Researcher: The target is a DUF306 domain-containing protein from Cellvibrio: MNTRFLLYITIGLMSLTGCAHKNTSTAELVNTYWKLVEIKGTAVAVSDNQREPHMVLNAEQRVAGSDGCNRLMGGYQLSGDSLQFTQMASTRMACLQGASQADLIGVTLPQTARYAIQGEQLELRDASGAIIARFKAVALP

The starting nanobody, numbered sequentially, is: QVQLVETGGGLVQPGGSLRLSCTASGFTSSDFLMTWYRQAPGKQRELVAVIFILSGKTNYTDSVRGRFTISRDNTKNMVYLQMNSLKPEDTAVYYCNVIYSDSWGQGTQVTVSS

Predicted starting complex, target first:
Amino acid sequence: MNTRFLLYITIGLMSLTGCAHKNTSTAELVNTYWKLVEIKGTAVAVSDNQREPHMVLNAEQRVAGSDGCNRLMGGYQLSGDSLQFTQMASTRMACLQGASQADLIGVTLPQTARYAIQGEQLELRDASGAIIARFKAVALP
Amino acid sequence: QVQLVETGGGLVQPGGSLRLSCTASGFTSSDFLMTWYRQAPGKQRELVAVIFILSGKTNYTDSVRGRFTISRDNTKNMVYLQMNSLKPEDTAVYYCNVIYSDSWGQGTQVTVSS
């Protein structure tokens, strides 16, 4: 019971086994609120009194969200890991803060060609394979 | 034009419960989701909870998961937020919204203090 060999093996094995099995839950692309955390390599800033930049994709192939300033809306096509936004549009309200970030989001998201999800993290990549955006899922209960 | 009215806020002690209600007029069943946001003084407005209209799926921010429950009355254009085990850090004005609206209601104040 308290031999050096048995004690080390028990502690080490339980730790390694526990860590190896905790990363199986993966958020679904559709029906998830995706908070934008990075756009073109730059961390996203959220302006006071504005909605955080985000997107949602519903089961009817529509996408909606916010660039922090204006509403985003459009469609999407999904095939395997290929993701293409279609007919993306935005409202055009005056932006007191964050206008350049909002413009960058609006030109960047339509460049999406592929996606990948690990746990609650979503990466969008363009046709060259470069990462163009990162999102975090709002967690389920 | 979507109109949003939040009710049910108040003063409660830590550990207490409140139920918020939101009436959305001009909202259609074809919209994506209904949401609750909150804003504390000096902080950004932050997401609290969402409910997707068609699937009924819910999402929660980490700080409220397990304590708050969003629900919807399918026979009315109403969404609810049941808030249990309230903490002082939950003190904020709470707003409901729908994804396609740039309009906000007046919100309802929740204050958690002894």
């Amino acid at each position: 019971m308290n031999t050096r060999f048995l004690l080390y093996i028990t502690i080490g094995l339980m730790s390694l086994t526990g860590c190896a099995h905790k990363n199986t839950s993966t958020a679904e692309l559709v029906n998830t609120y995706w908070k934008l955390v990075e756009i073109k390599g730059t961390a996203v800033a959220v302006s006071d009194n504005q909605r955080e930049p985000h997107m949602v994709l519903n089961a009817e192939q529509r996408v909606a969200g916010s660039d922090g300033c204006n509403r985003l809306m459009g469609g999407y096509q999904l095939s395997g890991d290929s993701l293409q936004f279609t007919q993306m549009a935005s409202t055009r309200m005056a932006c007191l803060q964050g206008a350049s970030q909002a413009d960058l989001i609006g030109v960047t998201l339509p460049q999406t060609a592929r996606y990948a999800i690990q746990g609650e993290q979503l990466e969008l990549r363009d046709a060259s394979g470069a990462i163009i955006a990162r999102f975090k899922a709002v967690a389920l209960p | 034009q979507v109109q949003l009215v939040e009710t049910g806020g108040g003063l409660v002690q830590p550990g207490g419960s409140l139920r918020l209600s939101c009436t959305a007029s001009g909202f259609t069943s074809s919209d994506f989701l209904m949401t609750w946001y909150r804003q504390a003084p000096g902080k950004q407005r932050e997401l609290v909870a969402v409910i997707f209209i068609l699937s009924g799926k819910t999402n929660y921010t980490d700080s409220v998961r397990g304590r708050f429950t969003i629900s919807r009355d399918n026979t009315k254009n109403m969404v609810y937020l049941q808030m249990n085990s309230l903490k002082p850090e939950d003190t904020a004005v709470y707003y409901c919204n729908v994804i396609y609206s740039d309009s906000w209601g007046q919100g309802t104040q929740v204050t958690v203090s002894s």

Modeller: All structures and binding effects here come from prediction, not measurement.

Researcher: The first trial changes the binder's F to G at position 32, S to A at 55 and N to T at 97. What happens?

Modeller: Predicted binding is greatly reduced, and no reliable complex emerges. F32, in CDR1, lies against target V56, N58, R62, V63 and A64, while S55 and N97 only graze the target. Glycine would leave that patch uncovered, the likeliest cause.

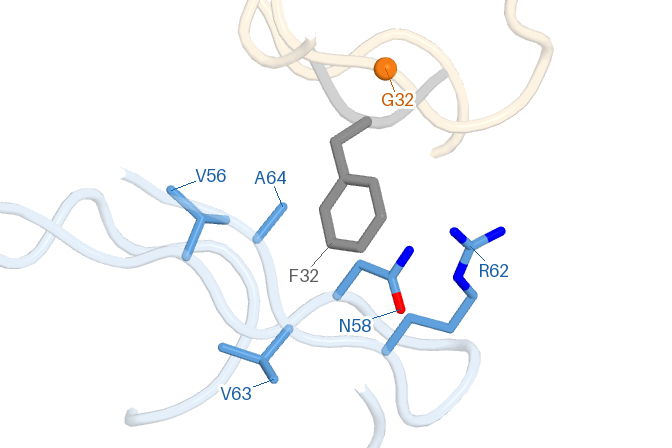
F to G at 32 near target V56, R62 and A64, with old side chains gray, new ones orange and target residues blue. In every panel, a dashed line is a polar contact in that particular model; the text counts only contacts that most of the models share.

Researcher: What about F to Y at 52, S to A at 55 and S to R at 101?

Modeller: This scores far below the starting design, with no dependable pose. F52, in CDR2, rests on target N31, T32 and V56, where an added hydroxyl may not fit. Arginine at 101 might also repel target R51, which binder S101 holds through its backbone.

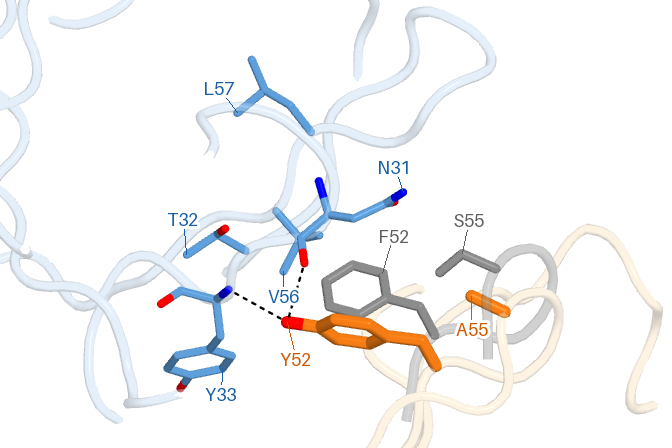
F to Y at 52 and S to A at 55, beside target N31, T32 and V56.

Researcher: And F to M at 32, L to K at 54 and Y to D at 100?

Modeller: The modelled interaction gets much stronger, making this the current lead. M32 covers the same patch as phenylalanine. K54 still touches target E60, now with a complementary charge. In CDR3, D100 trades tyrosine's packing on target A64 and M73 for a backbone hydrogen bond to target R71. No single substitution can take the credit.

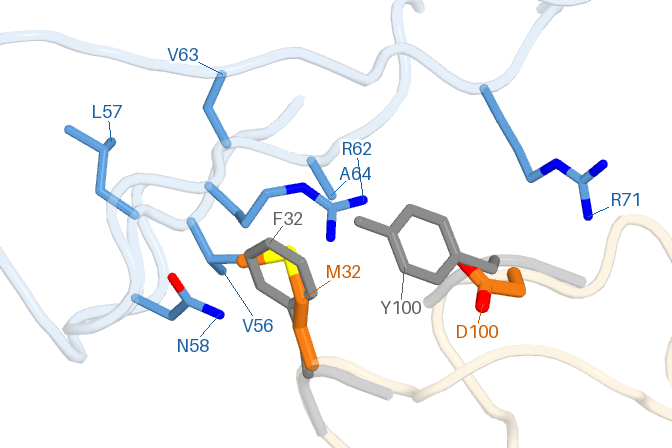
F to M at 32 and Y to D at 100, with target V56, A64 and R71.

Researcher: From there, M to V at 32, K to N at 54 and S to R at 55?

Modeller: It is a far poorer predicted binder, without a convincing placement. Valine may be too short for M32's patch, asparagine removes the charge facing target E60, and arginine replaces a serine that now hydrogen-bonds to target N31.

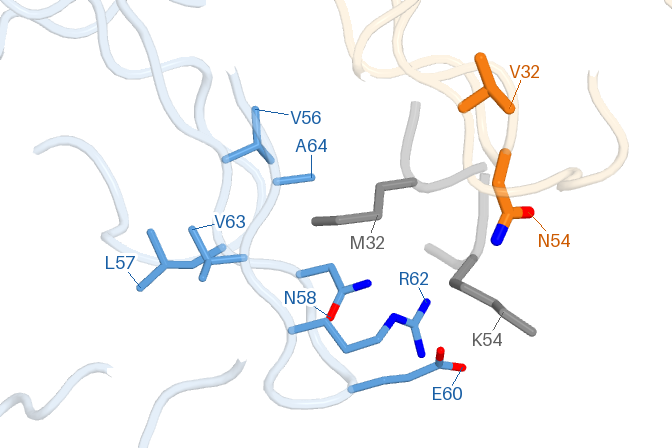
M to V at 32 and K to N at 54, near target V56, E60 and R62.

Researcher: How about M to S at 32 with N to E at 97?

Modeller: That is greatly inferior by the score, and its position is uncertain. Glutamate could in principle suit target R51, to which binder N97 hydrogen-bonds. Serine, however, offers little packing, again suggesting that position 32 needs a sizeable hydrophobic side chain.

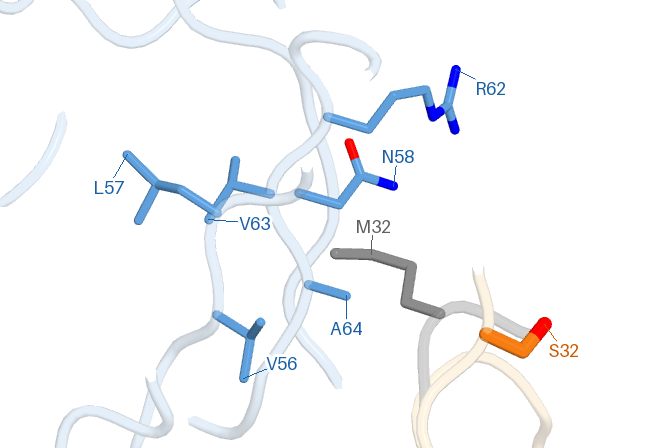
M to S at 32, facing target V56, N58, R62, V63 and A64.

Researcher: Next, V to I at 50, F to R at 52 and N to D at 97?

Modeller: The modelled interaction gets much weaker, and the binder shifts. D97 forms a salt bridge with target R51, but I50 moves from target Y33 to L140 and P141. R52 abandons the ring's site for the backbone of target P141, and binder M32 loses target V56, N58 and R62. The salt bridge apparently cannot repay that packing.

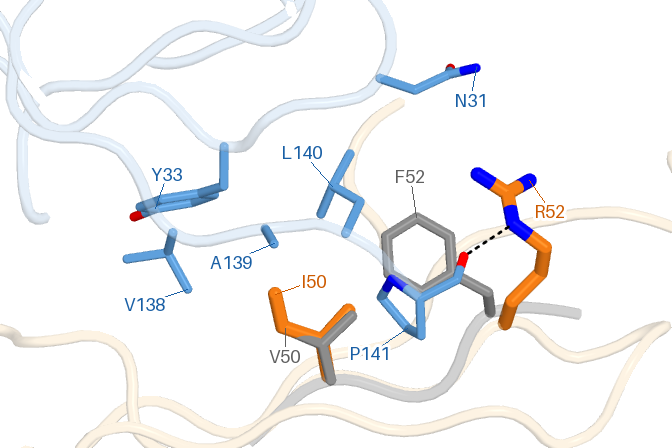
F to R at 52 and V to I at 50 near target Y33 and P141, with the old binder laid onto the new pose.

Researcher: What do N to F at 59 and D to I at 100 do?

Modeller: Predicted binding drops sharply, leaving no trustworthy pose. Binder N59 hydrogen-bonds to the backbone of target N31 and touches A139 and L140. Phenylalanine cannot make that bond, and isoleucine removes an acid near the target's arginines. Either could matter.

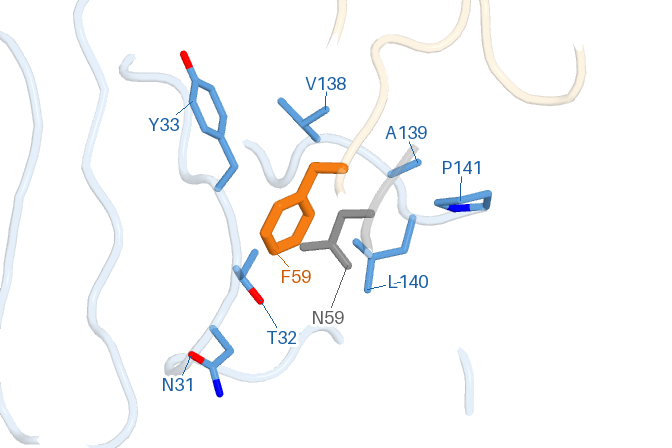
N to F at 59, beside target N31, A139 and L140.

Researcher: And D to P at 31 with T to K at 58?

Modeller: This is a better predicted binder and becomes the current lead. Position 31 has no lasting target contact before or after, and 58 only brushes target P141. Elsewhere, binder K54 gains a salt bridge with target E60. Proline might stiffen CDR1, but the substituted residues' own contacts don't explain the gain.

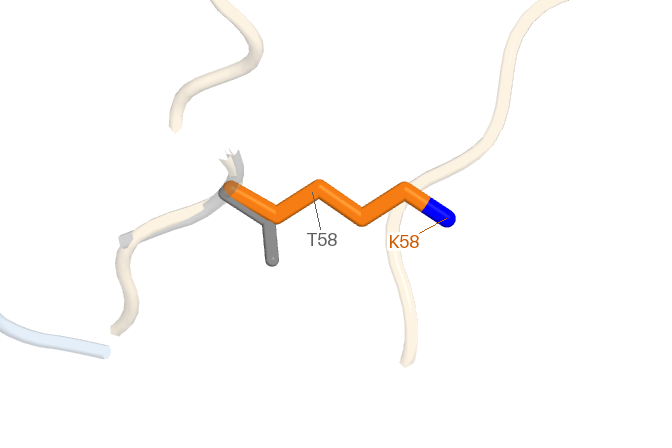
T to K at 58, with no target residue close enough to draw.

Researcher: Then S to V at 30 and F to W at 52?

Modeller: It scores far below the current lead and has no well-defined placement. Binder S30 makes no consistent contact, so suspicion falls on tryptophan, which may be too large for the site at target N31, T32 and V56.

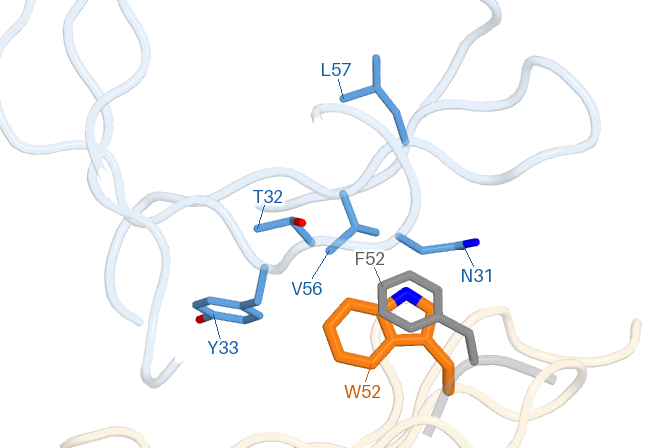
F to W at 52, against target N31, T32 and V56.

Researcher: How do S to D at 30, P to D at 31 and L to K at 33 fare?

Modeller: The result is a much poorer predicted binder, with an unresolved pose. Of these binder residues, only L33 steadily touches the target, at V56. Lysine would put a charge against that hydrophobic side chain, though losing the proline could contribute.

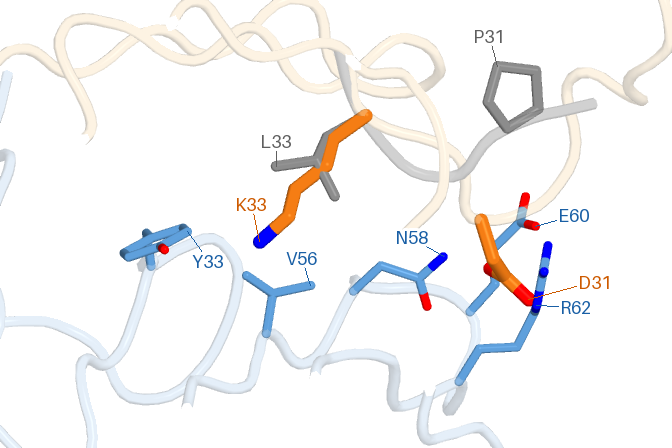
L to K at 33 and P to D at 31 near target V56, laid onto the earlier design's pose.

Researcher: What if L to K at 33 comes with S to A at 55?

Modeller: Predicted binding is again greatly reduced, with no reliable complex. Binder S55 scarcely reaches target N31 in the current lead, so the lysine beside target V56 is the more plausible cause.

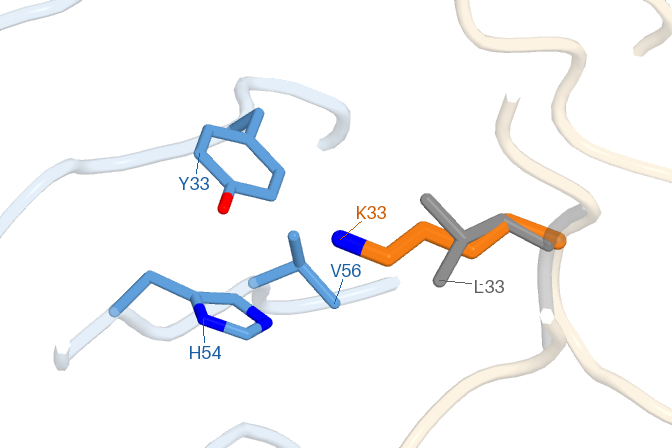
L to K at 33 near target Y33, H54 and V56, laid onto the earlier design's pose.

Researcher: And L to K at 33 with I to G at 99?

Modeller: This too is far inferior by the score and cannot be placed reliably. Besides introducing the lysine, it removes the binder I99 side chain, which rests on target H54, V56, A64 and G65. This trial cannot separate those effects.

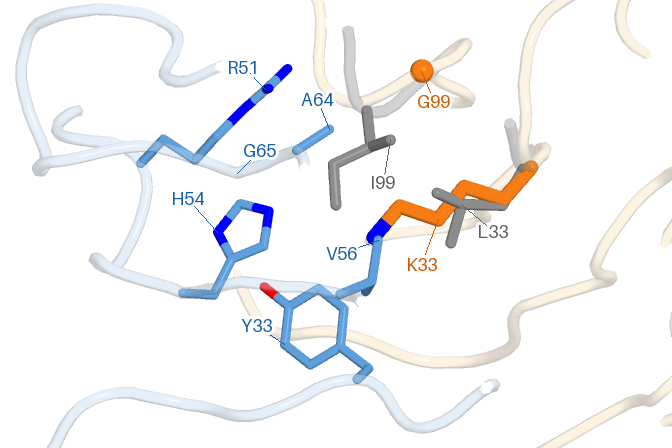
I to G at 99 and L to K at 33 near target H54, V56 and A64, laid onto the earlier design's pose.

Researcher: What about F to W at 52, S to H at 55 and S to N at 101?

Modeller: The modelled interaction gets far weaker, with no credible pose. Binder S55 makes little contact and S101 holds target R51 through its backbone, so crowding by tryptophan at F52's site is again a reasonable guess.

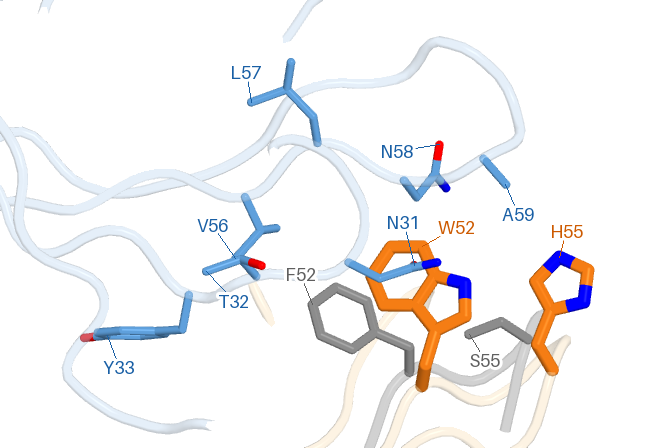
F to W at 52 and S to H at 55 near target N31 and V56, laid onto the earlier design's pose.

Researcher: And S to A at 55 together with I to G at 99?

Modeller: Predicted binding is improved, and this becomes the current lead. A55 still only grazes target N31. G99 gives up isoleucine's packing and makes a backbone hydrogen bond to target R71, perhaps letting CDR3 settle closer. Binder K57 takes over N59's bond to the backbone of target N31, and N59 bonds to that of target A139.

Both substitutions are thus tolerated together, which points to K33 in the earlier pairings. Since binder L33 now loses contact with target V56, the charge probably mattered more than lost packing.

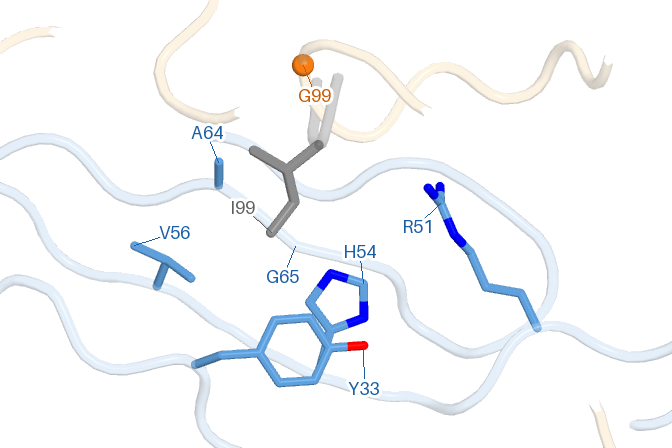
I to G at 99, beside target H54, V56, A64 and G65.

Researcher: How about D to Y at 100 and S to N at 101?

Modeller: That scores far below the current lead. Binder D100 makes a salt bridge with target R51 and hydrogen bonds to H54 and the G65 backbone. Tyrosine keeps the H54 bond and packs more widely, but loses the others, while binder D102 loses its bonds to target R71 and T91. N101 retains serine's backbone bond to target R51, so the missing aspartate probably matters most.

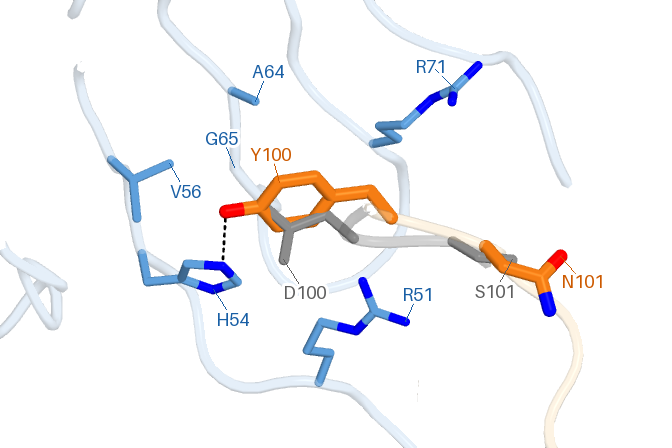
D to Y at 100 and S to N at 101, with target R51, H54, G65 and R71.

Researcher: And V to I at 50, G to R at 99 and D to M at 100?

Modeller: Predicted binding falls steeply, and no dependable pose remains. Binder V50 only skims target Y33. Methionine cannot reproduce D100's salt bridge, and arginine at 99 would add bulk and positive charge near target R51 and R71.

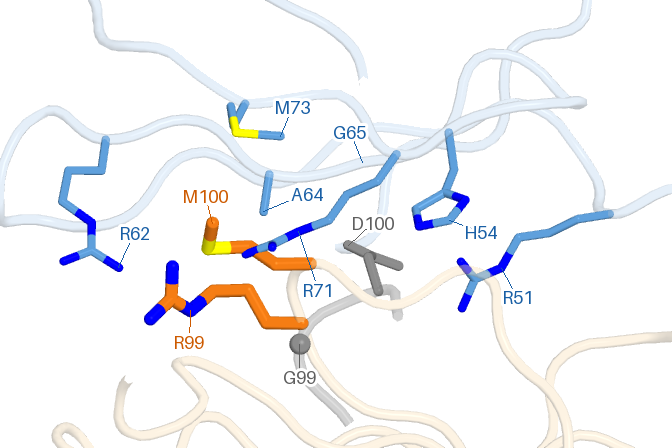
D to M at 100 and G to R at 99 near target R51 and R71, laid onto the earlier design's pose.

Researcher: Which design is best overall?

Modeller: The one carrying P31, M32, K54, A55, K58, G99 and D100. It is a far better predicted binder than the starting design, with a confidently modelled interface.

Its sequence is: QVQLVETGGGLVQPGGSLRLSCTASGFTSSPMLMTWYRQAPGKQRELVAVIFIKAGKKNYTDSVRGRFTISRDNTKNMVYLQMNSLKPEDTAVYYCNVGDSDSWGQGTQVTVSS

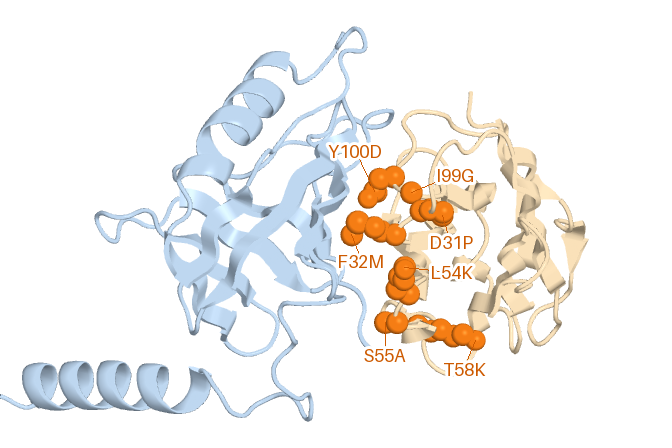
The final complex, with the target pale blue, the binder pale orange and side chains that differ from the start as orange spheres.

Researcher: So what does this target want from a binder?

Modeller: The predictions favor methionine or phenylalanine at 32, covering the target patch from V56 to A64, and phenylalanine at 52, against target N31, T32 and V56. They favor lysine at 54, facing target E60, and a CDR3 with G99 and D100, whose backbone and acidic side chain engage target R71, R51 and H54.

Binder K57, N59, Y60 and R65 hydrogen-bond to the target backbone at N31 and A139 to P141. Framework Y37 and L47 cover target Y33, while binder W104 rests on target R51.

The predictions disfavor small residues at 32, lysine at 33, tyrosine, tryptophan or arginine at 52, and hydrophobic replacements for D100. Every trial combines substitutions, so these preferences remain inferences.